# Antibody Fv designs against a VOC domain-containing protein

Target, the VOC domain-containing protein of *Intestinibaculum porci*: MTEHIVYVHDPKAMKAYYTDKLGFTLLAEREGPRYVLGFENTPIRIVLASRHLATDPKQANEMPSLLLKVKDIHKVYNTMRDRGVVVSDLFELGDMKTFNFADGENHYMACWQR

Starting Fv, with heavy (HC) and light (LC) chains each numbered sequentially: VH: EVQLVQSGAEVKKPGASVKVSCKASGYFSTNPLTYWVRQAPGQGLEWIGEILSIIGHINFNEKFKSRATLTVDTSTSTAYLELSSLRSEDTAVYYCARRWVKIYWGQGTLVTVSS VL: DIQMTQSPSSLSASVGDRVTITCKASQNADNNFAWFQQKPGKAPKGLIRSGGPLSSGVPSRFSGSGSGTDFTLTISSLQPEDFATYYCQQRRSRPLTFGQGTKVEIK

Co-folded model of the target and the binder:
Amino acid sequence: MTEHIVYVHDPKAMKAYYTDKLGFTLLAEREGPRYVLGFENTPIRIVLASRHLATDPKQANEMPSLLLKVKDIHKVYNTMRDRGVVVSDLFELGDMKTFNFADGENHYMACWQR
Amino acid sequence: EVQLVQSGAEVKKPGASVKVSCKASGYFSTNPLTYWVRQAPGQGLEWIGEILSIIGHINFNEKFKSRATLTVDTSTSTAYLELSSLRSEDTAVYYCARRWVKIYWGQGTLVTVSS
Amino acid sequence: DIQMTQSPSSLSASVGDRVTITCKASQNADNNFAWFQQKPGKAPKGLIRSGGPLSSGVPSRFSGSGSGTDFTLTISSLQPEDFATYYCQQRRSRPLTFGQGTKVEIK
């Protein structure tokens, strides 16, 4: 499992955004607070933390390149779009399908399916 | 808001290479689909190719495939087009564009190829 | 490759006129087309996204219609700032291709 810290202004609101809009599952709540989130069967974990917990302003603004492999990209795409998530078009690039999406504080990620 | 800023104008001799940069500014630089278009003087728009670095996707118009290289430096949020073996007909304004939630365009880079 | 043919190549119109520009694809492009506006010395600006929606900040006098091989851009009431060259683009298949452009001149 690989954890990626995403620093946010409002961790509680963003936890709800991730679970209710993006379809993440809350796996754990740590001191700080820090919310540990997973998506489907992916090995990726997102840890939402307050920006005040970052030791460096540059660190607080960094966003890891997050790529979520999904089983049914059309279902994920349509669900996010219907919930009002900011999404790109669904790109068909050879044998791969992919789209970008934003969380509630404009951290951009991607879903893909081969 | 995201802004795309391209490198300055270049004058080149035939047979040389040019590398045009396209830097995104703003809160995030997560490497959306970036494509390159050129416009020769008085002419229309011509698609050169595209890169989506997060998934390792690069595709070219066959016309440019042997001479063009597309890269992205994610740490600086900068995309690059390199075009080699320049000819006079490569004289054009070169644009980067990024397809995100909307399409953002760079201001263009004039490349002049003359003997 | 899908070729895009625009018509007319140029037109002159008065402020307030309804302007129609057409684009024909050599093969089915479904709804995978876009329209761009370009003013002299400026980068292109998106007007119509794939599927027909207006791009953010584009006035409602612009509209796009069509699918398959025949596509239309309409400006319902031409304004002085609409003097520009307009391009269609297909996004159905690579390479992405543009129409040759339509220059709109204010009479």

All structures and binding outcomes here are model predictions, and experiments might disagree.

## Design 1

The edit is HC asparagine 31 to aspartate, where CDR-H1 grazes target Ser65. When it is modeled, the complex is destabilized. No reliable pose emerges, perhaps because a charge is costly at this edge. The starting Fv remains the parent sequence, which only an improvement replaces.

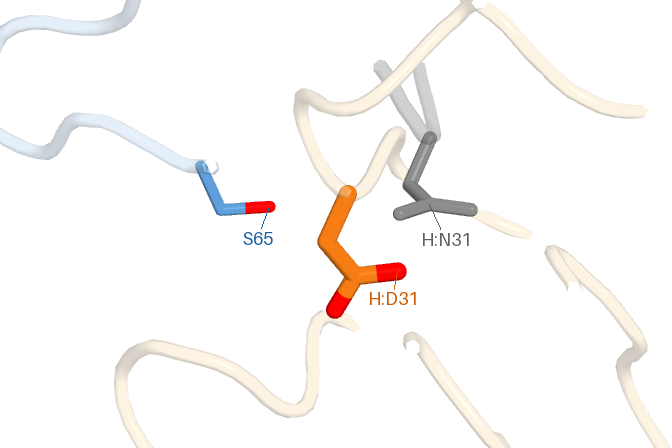
HC asparagine 31 (gray, old) to aspartate (orange, new), with target Ser65 (blue). In every panel, a dashed line is a polar contact in that particular model; the discussion ignores those that don't recur across predictions.

## Design 2

HC leucine 33 to glutamate changes a CDR-H1 residue resting on target Phe91. The variant is predicted to perform worse than the parent sequence. Its placement is uncertain, but a carboxylate is probably a poor partner for a nonpolar ring.

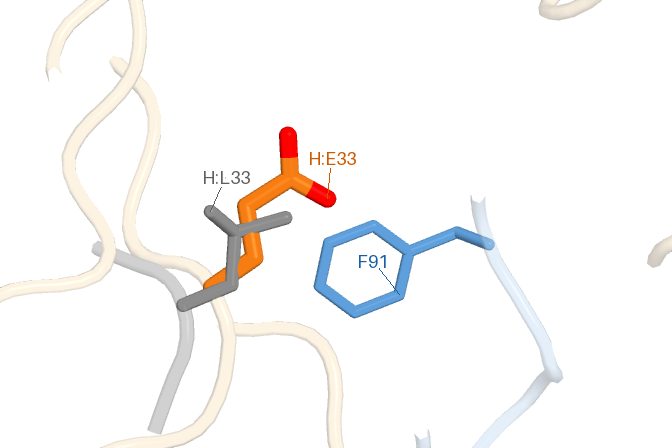
HC leucine 33 to glutamate, with target Phe91.

## Design 3

HC isoleucine 55 to aspartate alters a CDR-H2 contact with target Leu67 and Met96. Predicted affinity goes down. No dependable pose results; aspartate would likely shed water against these hydrophobic strand residues with little in return.

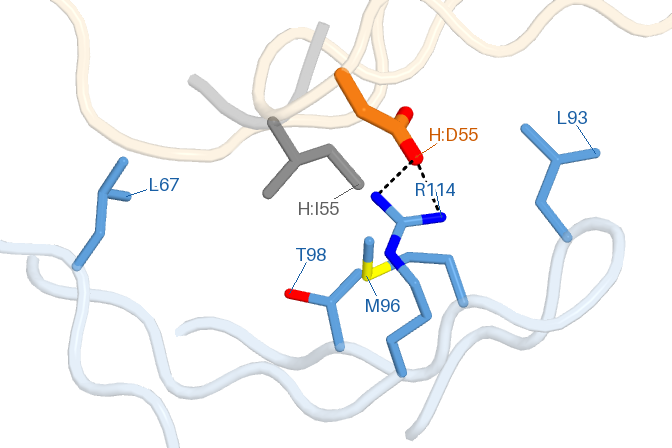
HC isoleucine 55 to aspartate, with target Leu67, Leu93 and Met96.

## Design 4

HC tyrosine 27 to proline and HC phenylalanine 28 to tyrosine replace rings lying against target Asn61 and Tyr108, respectively. The modeled complex is about as stable as before. HC Pro27 makes no lasting contact and HC Tyr28 only brushes target Met63. New contacts from HC Ile55 to target Trp112 and HC Val101 to target Val87 may compensate.

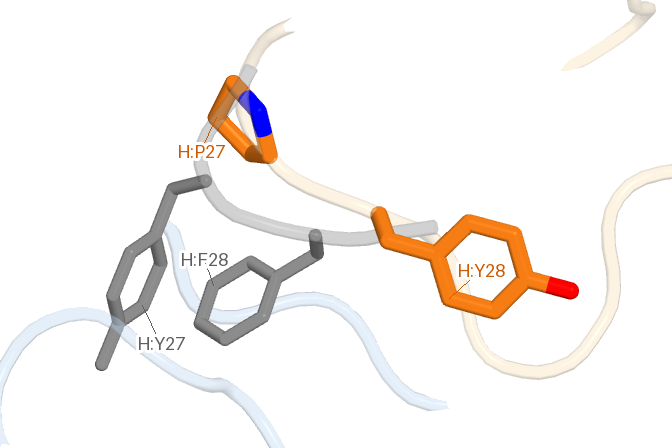
HC tyrosine 27 to proline and phenylalanine 28 to tyrosine, with the old binder overlaid on the new pose.

## Design 5

The edits are HC tryptophan 100 to leucine and LC arginine 94 to asparagine. The tryptophan meets target Asn100 and Tyr108, while the arginine skims target Leu93. The variant is predicted to perform on par with the parent sequence. HC Leu100 keeps only target Tyr108, and LC Asn94 grazes target Gly94. Added packing, including HC Val101 against target Tyr108, may offset the smaller side chain.

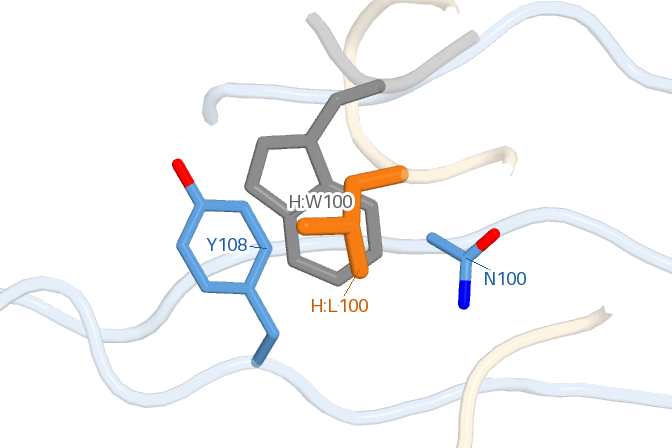
HC tryptophan 100 to leucine, with target Asn100 and Tyr108.

## Design 6

HC glutamate 50 to arginine accompanies HC isoleucine 54 to aspartate. The glutamate brushes target Leu93, and the isoleucine sits against target Ser65 and Leu67. Predicted affinity falls. The pose is unresolved; charge beside target Leu67 is a plausible cause, as in design 3, but either edit could be responsible.

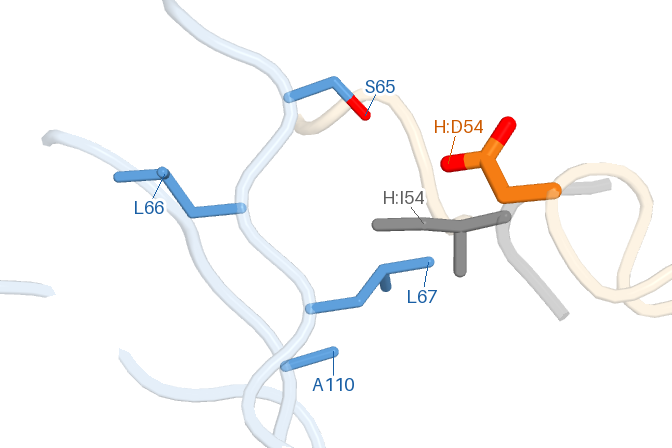
HC isoleucine 54 to aspartate, with target Ser65, Leu67 and Ala110.

## Design 7

HC isoleucine 54 to methionine is paired with HC arginine 99 to tryptophan. The isoleucine contacts target Ser65 and Leu67, while the CDR-H3 arginine forms a salt bridge with target Asp89 and leans on Phe91. When the pair is modeled, the complex is stabilized, and both edits enter the parent sequence.

HC Met54 keeps the same partners. HC Trp99 lies against target Asp89 and Phe91, and both it and HC Trp100 gain backbone hydrogen bonds to target Asn100. These bonds and the broad ring may outweigh the lost salt bridge, though neither edit is tested alone.

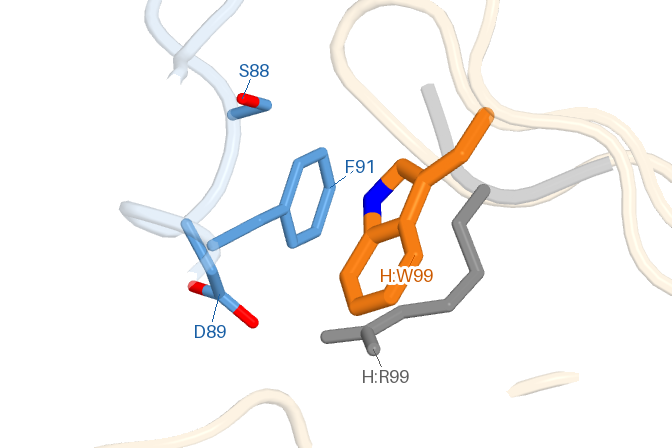
HC arginine 99 to tryptophan, with target Ser88, Asp89 and Phe91.

## Design 8

HC histidine 57 to methionine replaces a CDR-H2 ring touching target Leu93 and Met96. The variant is predicted to perform far worse than the parent sequence. It cannot be placed reliably, which suggests that a flexible hydrophobic chain is no substitute for a flat ring here.

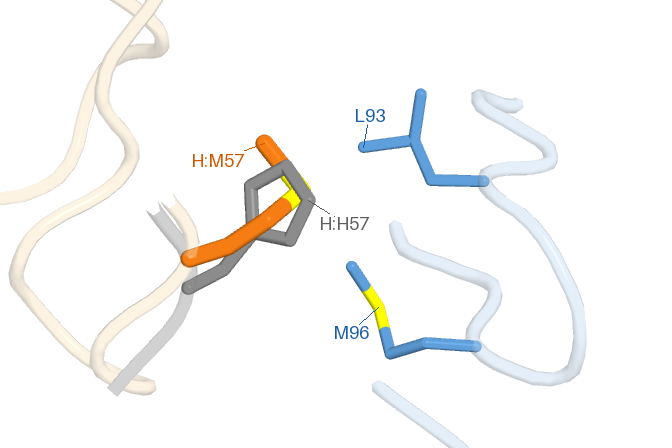
HC histidine 57 to methionine, with target Leu93 and Met96.

## Design 9

HC histidine 57 to arginine comes with LC serine 50 to glycine. The histidine contacts target Leu93 and Met96, and the serine hydrogen-bonds to target Asp89. Predicted affinity drops sharply. No clear pose is found; losing the ring, the hydroxyl or both could be the cause.

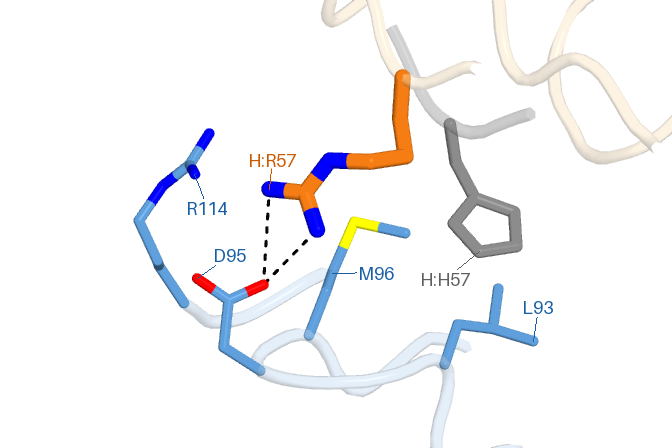
HC histidine 57 to arginine, with target Leu93, Asp95, Met96 and Arg114.

## Design 10

The edits are HC leucine 52 to isoleucine and LC arginine 91 to isoleucine. The leucine lightly touches target Leu93 and Thr98, and the arginine forms a salt bridge with target Asp89. The modeled complex is strongly destabilized. Its geometry is uncertain, and the lost charge pair is the likelier cause, although the altered branching may contribute.

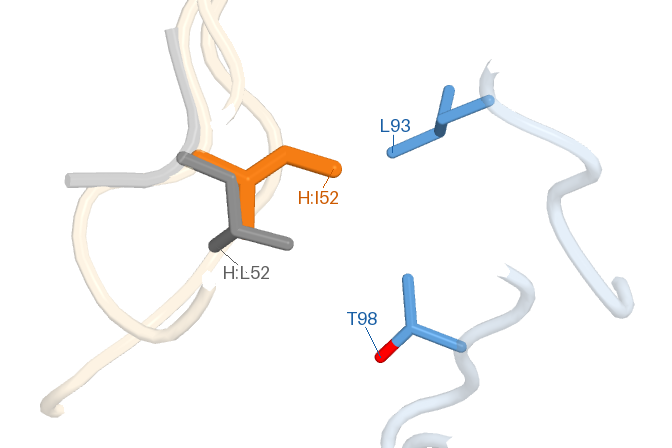
HC leucine 52 to isoleucine, overlaid on the parent pose, with target Leu93 and Thr98.

## Design 11

HC asparagine 31 to leucine joins LC serine 50 to aspartate. The asparagine now grazes target Asn100, while the serine hydrogen-bonds to target Asp89. The variant is expected to perform much worse than the parent sequence. No trustworthy pose emerges. LC Asp50 may repel target Asp89, but the HC edit could also matter.

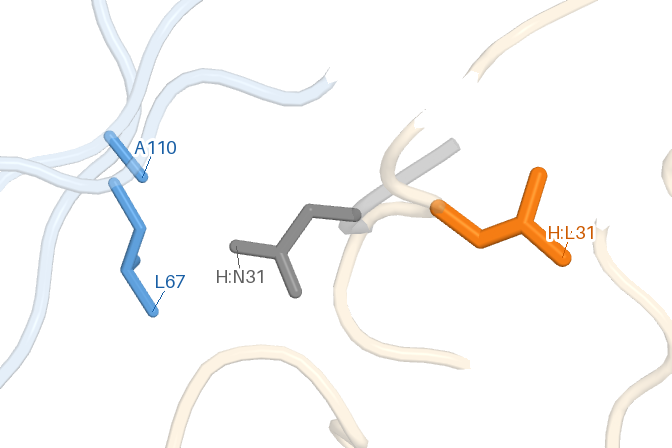
HC asparagine 31 to leucine, overlaid on the parent pose, with target Leu67 and Ala110.

## Design 12

HC isoleucine 55 to aspartate is combined with HC valine 101 to tyrosine. The isoleucine contacts target Leu67, Met96 and Trp112; the valine nestles among target Val86, Val87, Asn100, Phe101 and Tyr108. Predicted affinity falls steeply, with no settled pose. The aspartate is already unfavorable alone in design 3, and tyrosine may overfill the valine's pocket.

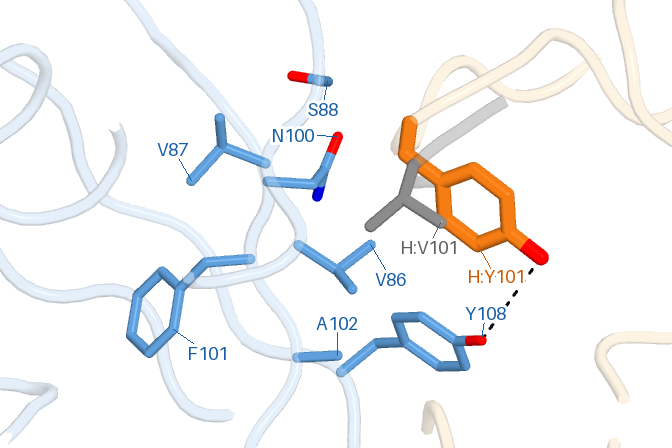
HC valine 101 to tyrosine, with target Val86, Val87, Phe101 and Tyr108.

## Design 13

HC isoleucine 55 to phenylalanine changes the same contact with target Leu67, Met96 and Trp112. When it is modeled, the complex is stabilized, and the edit joins the parent sequence. HC Phe55 keeps those partners and reaches target Thr98, so the larger nonpolar ring probably covers this patch more fully. HC Trp99 and LC Arg49 also gain contacts with target Ser88.

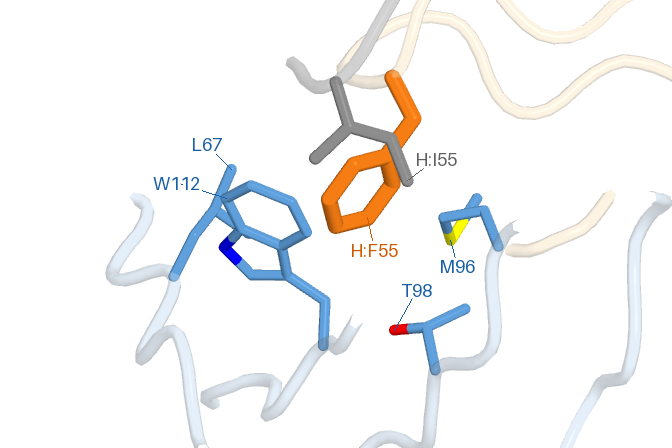
HC isoleucine 55 to phenylalanine, with target Leu67, Met96, Thr98 and Trp112.

## Design 14

The edits are HC histidine 57 to tyrosine and HC tryptophan 99 to glutamate. The histidine touches target Leu93; the tryptophan covers target Ser88, Asp89 and Phe91 and bonds through its backbone to target Asn100. Predicted performance roughly matches the parent sequence, which is retained.

HC Tyr57 keeps target Leu93. HC Glu99 keeps target Phe91 but brings a like charge near Asp89. HC Ser29 loses contacts while HC Thr30 and Asn31 gain others. These changes do not readily explain the even result.

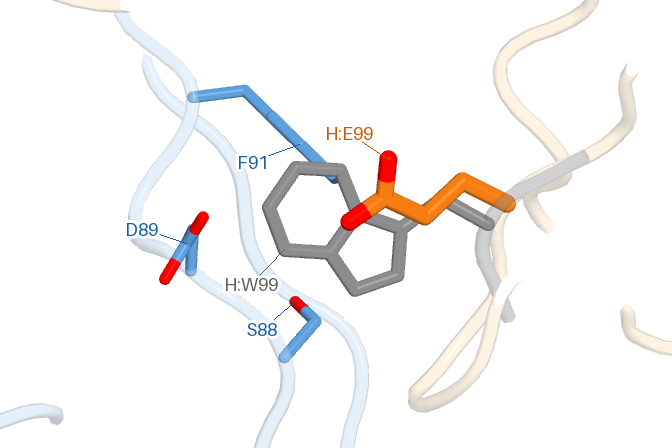
HC tryptophan 99 to glutamate, with target Ser88, Asp89 and Phe91.

## Design 15

LC arginine 49 to histidine and LC arginine 91 to lysine alter salt-bridge partners of target Asp89. LC Arg49, a framework residue, also hydrogen-bonds to the target backbone at Val87 and Ser88. Predicted affinity is essentially flat. LC His49 only brushes target Asp89, but LC Lys91 preserves a salt bridge, which may suffice.

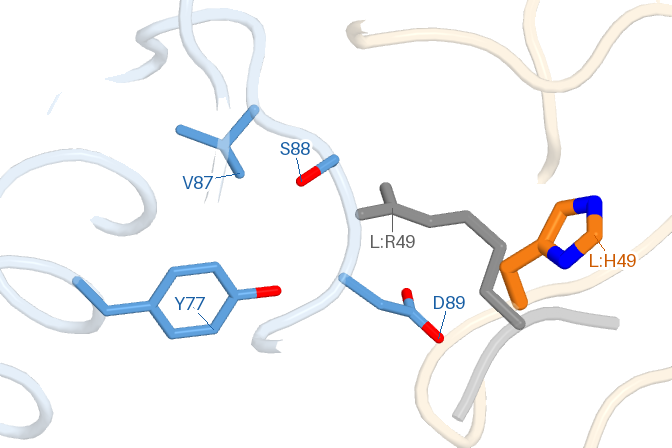
LC arginine 49 to histidine, with target Tyr77, Val87, Ser88 and Asp89.

## Design 16

HC methionine 54 to alanine and HC histidine 57 to tyrosine change residues resting on target Leu67 and Leu93, respectively. The modeled complex is stabilized, and both edits are carried forward.

HC Ala54 just reaches target Leu67, and HC Tyr57 stays on target Leu93. LC Arg49 adds packing against target Ser88, while HC Phe55 loses target Thr98. The contacts do not clearly explain the gain, and neither edit is isolated.

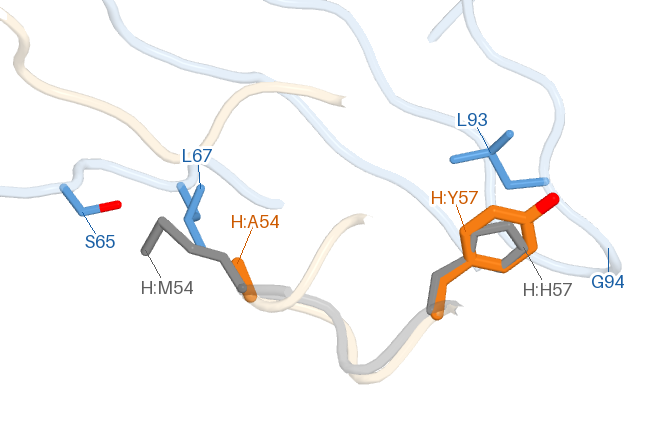
HC methionine 54 to alanine and histidine 57 to tyrosine, with target Ser65, Leu67, Leu93 and Gly94.

## Design 17

LC arginine 92 to lysine changes a CDR-L3 residue with no persistent target contact. The variant is predicted to perform on par with the parent sequence. Lysine also stays clear of the target and keeps the charge, which probably explains the tolerance.

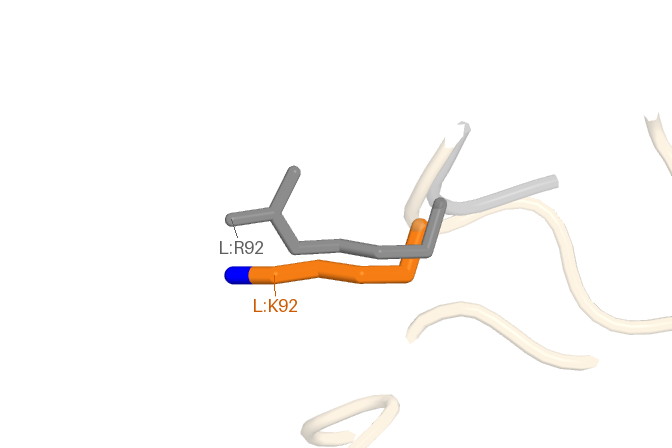
LC arginine 92 to lysine.

## Design 18

HC leucine 52 to tryptophan accompanies HC tryptophan 99 to histidine. The leucine rests on target Leu93, and the tryptophan engages target Ser88, Asp89, Phe91 and Asn100. Predicted affinity goes far down.

HC Trp52 spreads over target Phe91, Leu93, Thr98 and Asn100. HC His99 keeps target Phe91 and the backbone bond to Asn100 but loses Ser88 and Asp89. That loss, or crowding by HC Trp52, may outweigh the added packing.

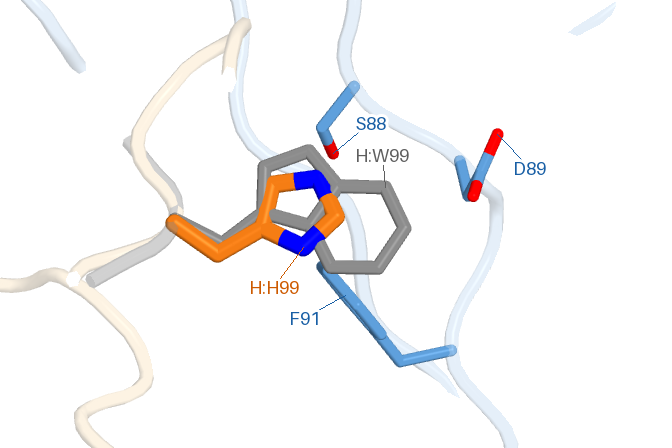
HC tryptophan 99 to histidine, with target Ser88, Asp89 and Phe91.

## What the predictions favor

The best sequence overall is design 16: VH: EVQLVQSGAEVKKPGASVKVSCKASGYFSTNPLTYWVRQAPGQGLEWIGEILSAFGYINFNEKFKSRATLTVDTSTSTAYLELSSLRSEDTAVYYCARWWVKIYWGQGTLVTVSS VL: DIQMTQSPSSLSASVGDRVTITCKASQNADNNFAWFQQKPGKAPKGLIRSGGPLSSGVPSRFSGSGSGTDFTLTISSLQPEDFATYYCQQRRSRPLTFGQGTKVEIK

It carries HC Ala54, Phe55, Tyr57 and Trp99 and is predicted to bind far better than the starting Fv, with moderate confidence in the interface.

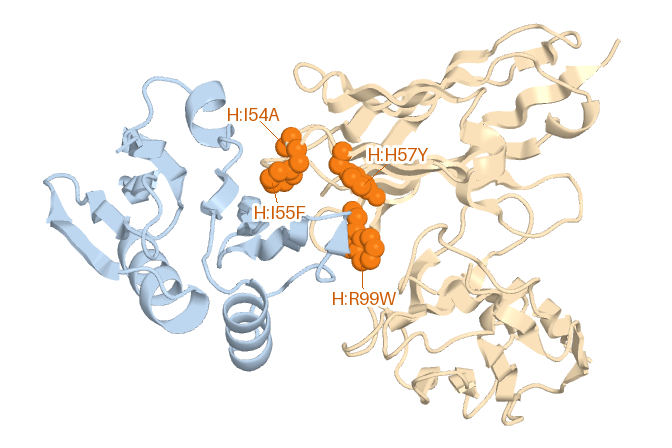
The final complex, with the target pale blue, the binder pale orange and side chains changed from the start as orange spheres.

The predictions favor nonpolar cover for the target's strands. The clearest case is HC Phe55 on target Leu67, Met96 and Trp112. HC 57 appears to need a ring against target Leu93, and HC 33 prefers leucine to glutamate against target Phe91, while HC 54 can be small. In CDR-H3, the favored arrangement has HC Trp99 and Trp100 bonding through their backbones to target Asn100, although each can be replaced in a paired edit, and compact HC Val101 filling the neighboring pocket.

Target Asp89 appears to want a positive charge at LC 91 and a hydrogen-bond donor at LC 50. The models argue against acidic residues at HC 31, 33 and 55 and methionine at HC 57. Paired edits also caution, less firmly, against acids at HC 54 and LC 50 and bulky rings at HC 52 and 101.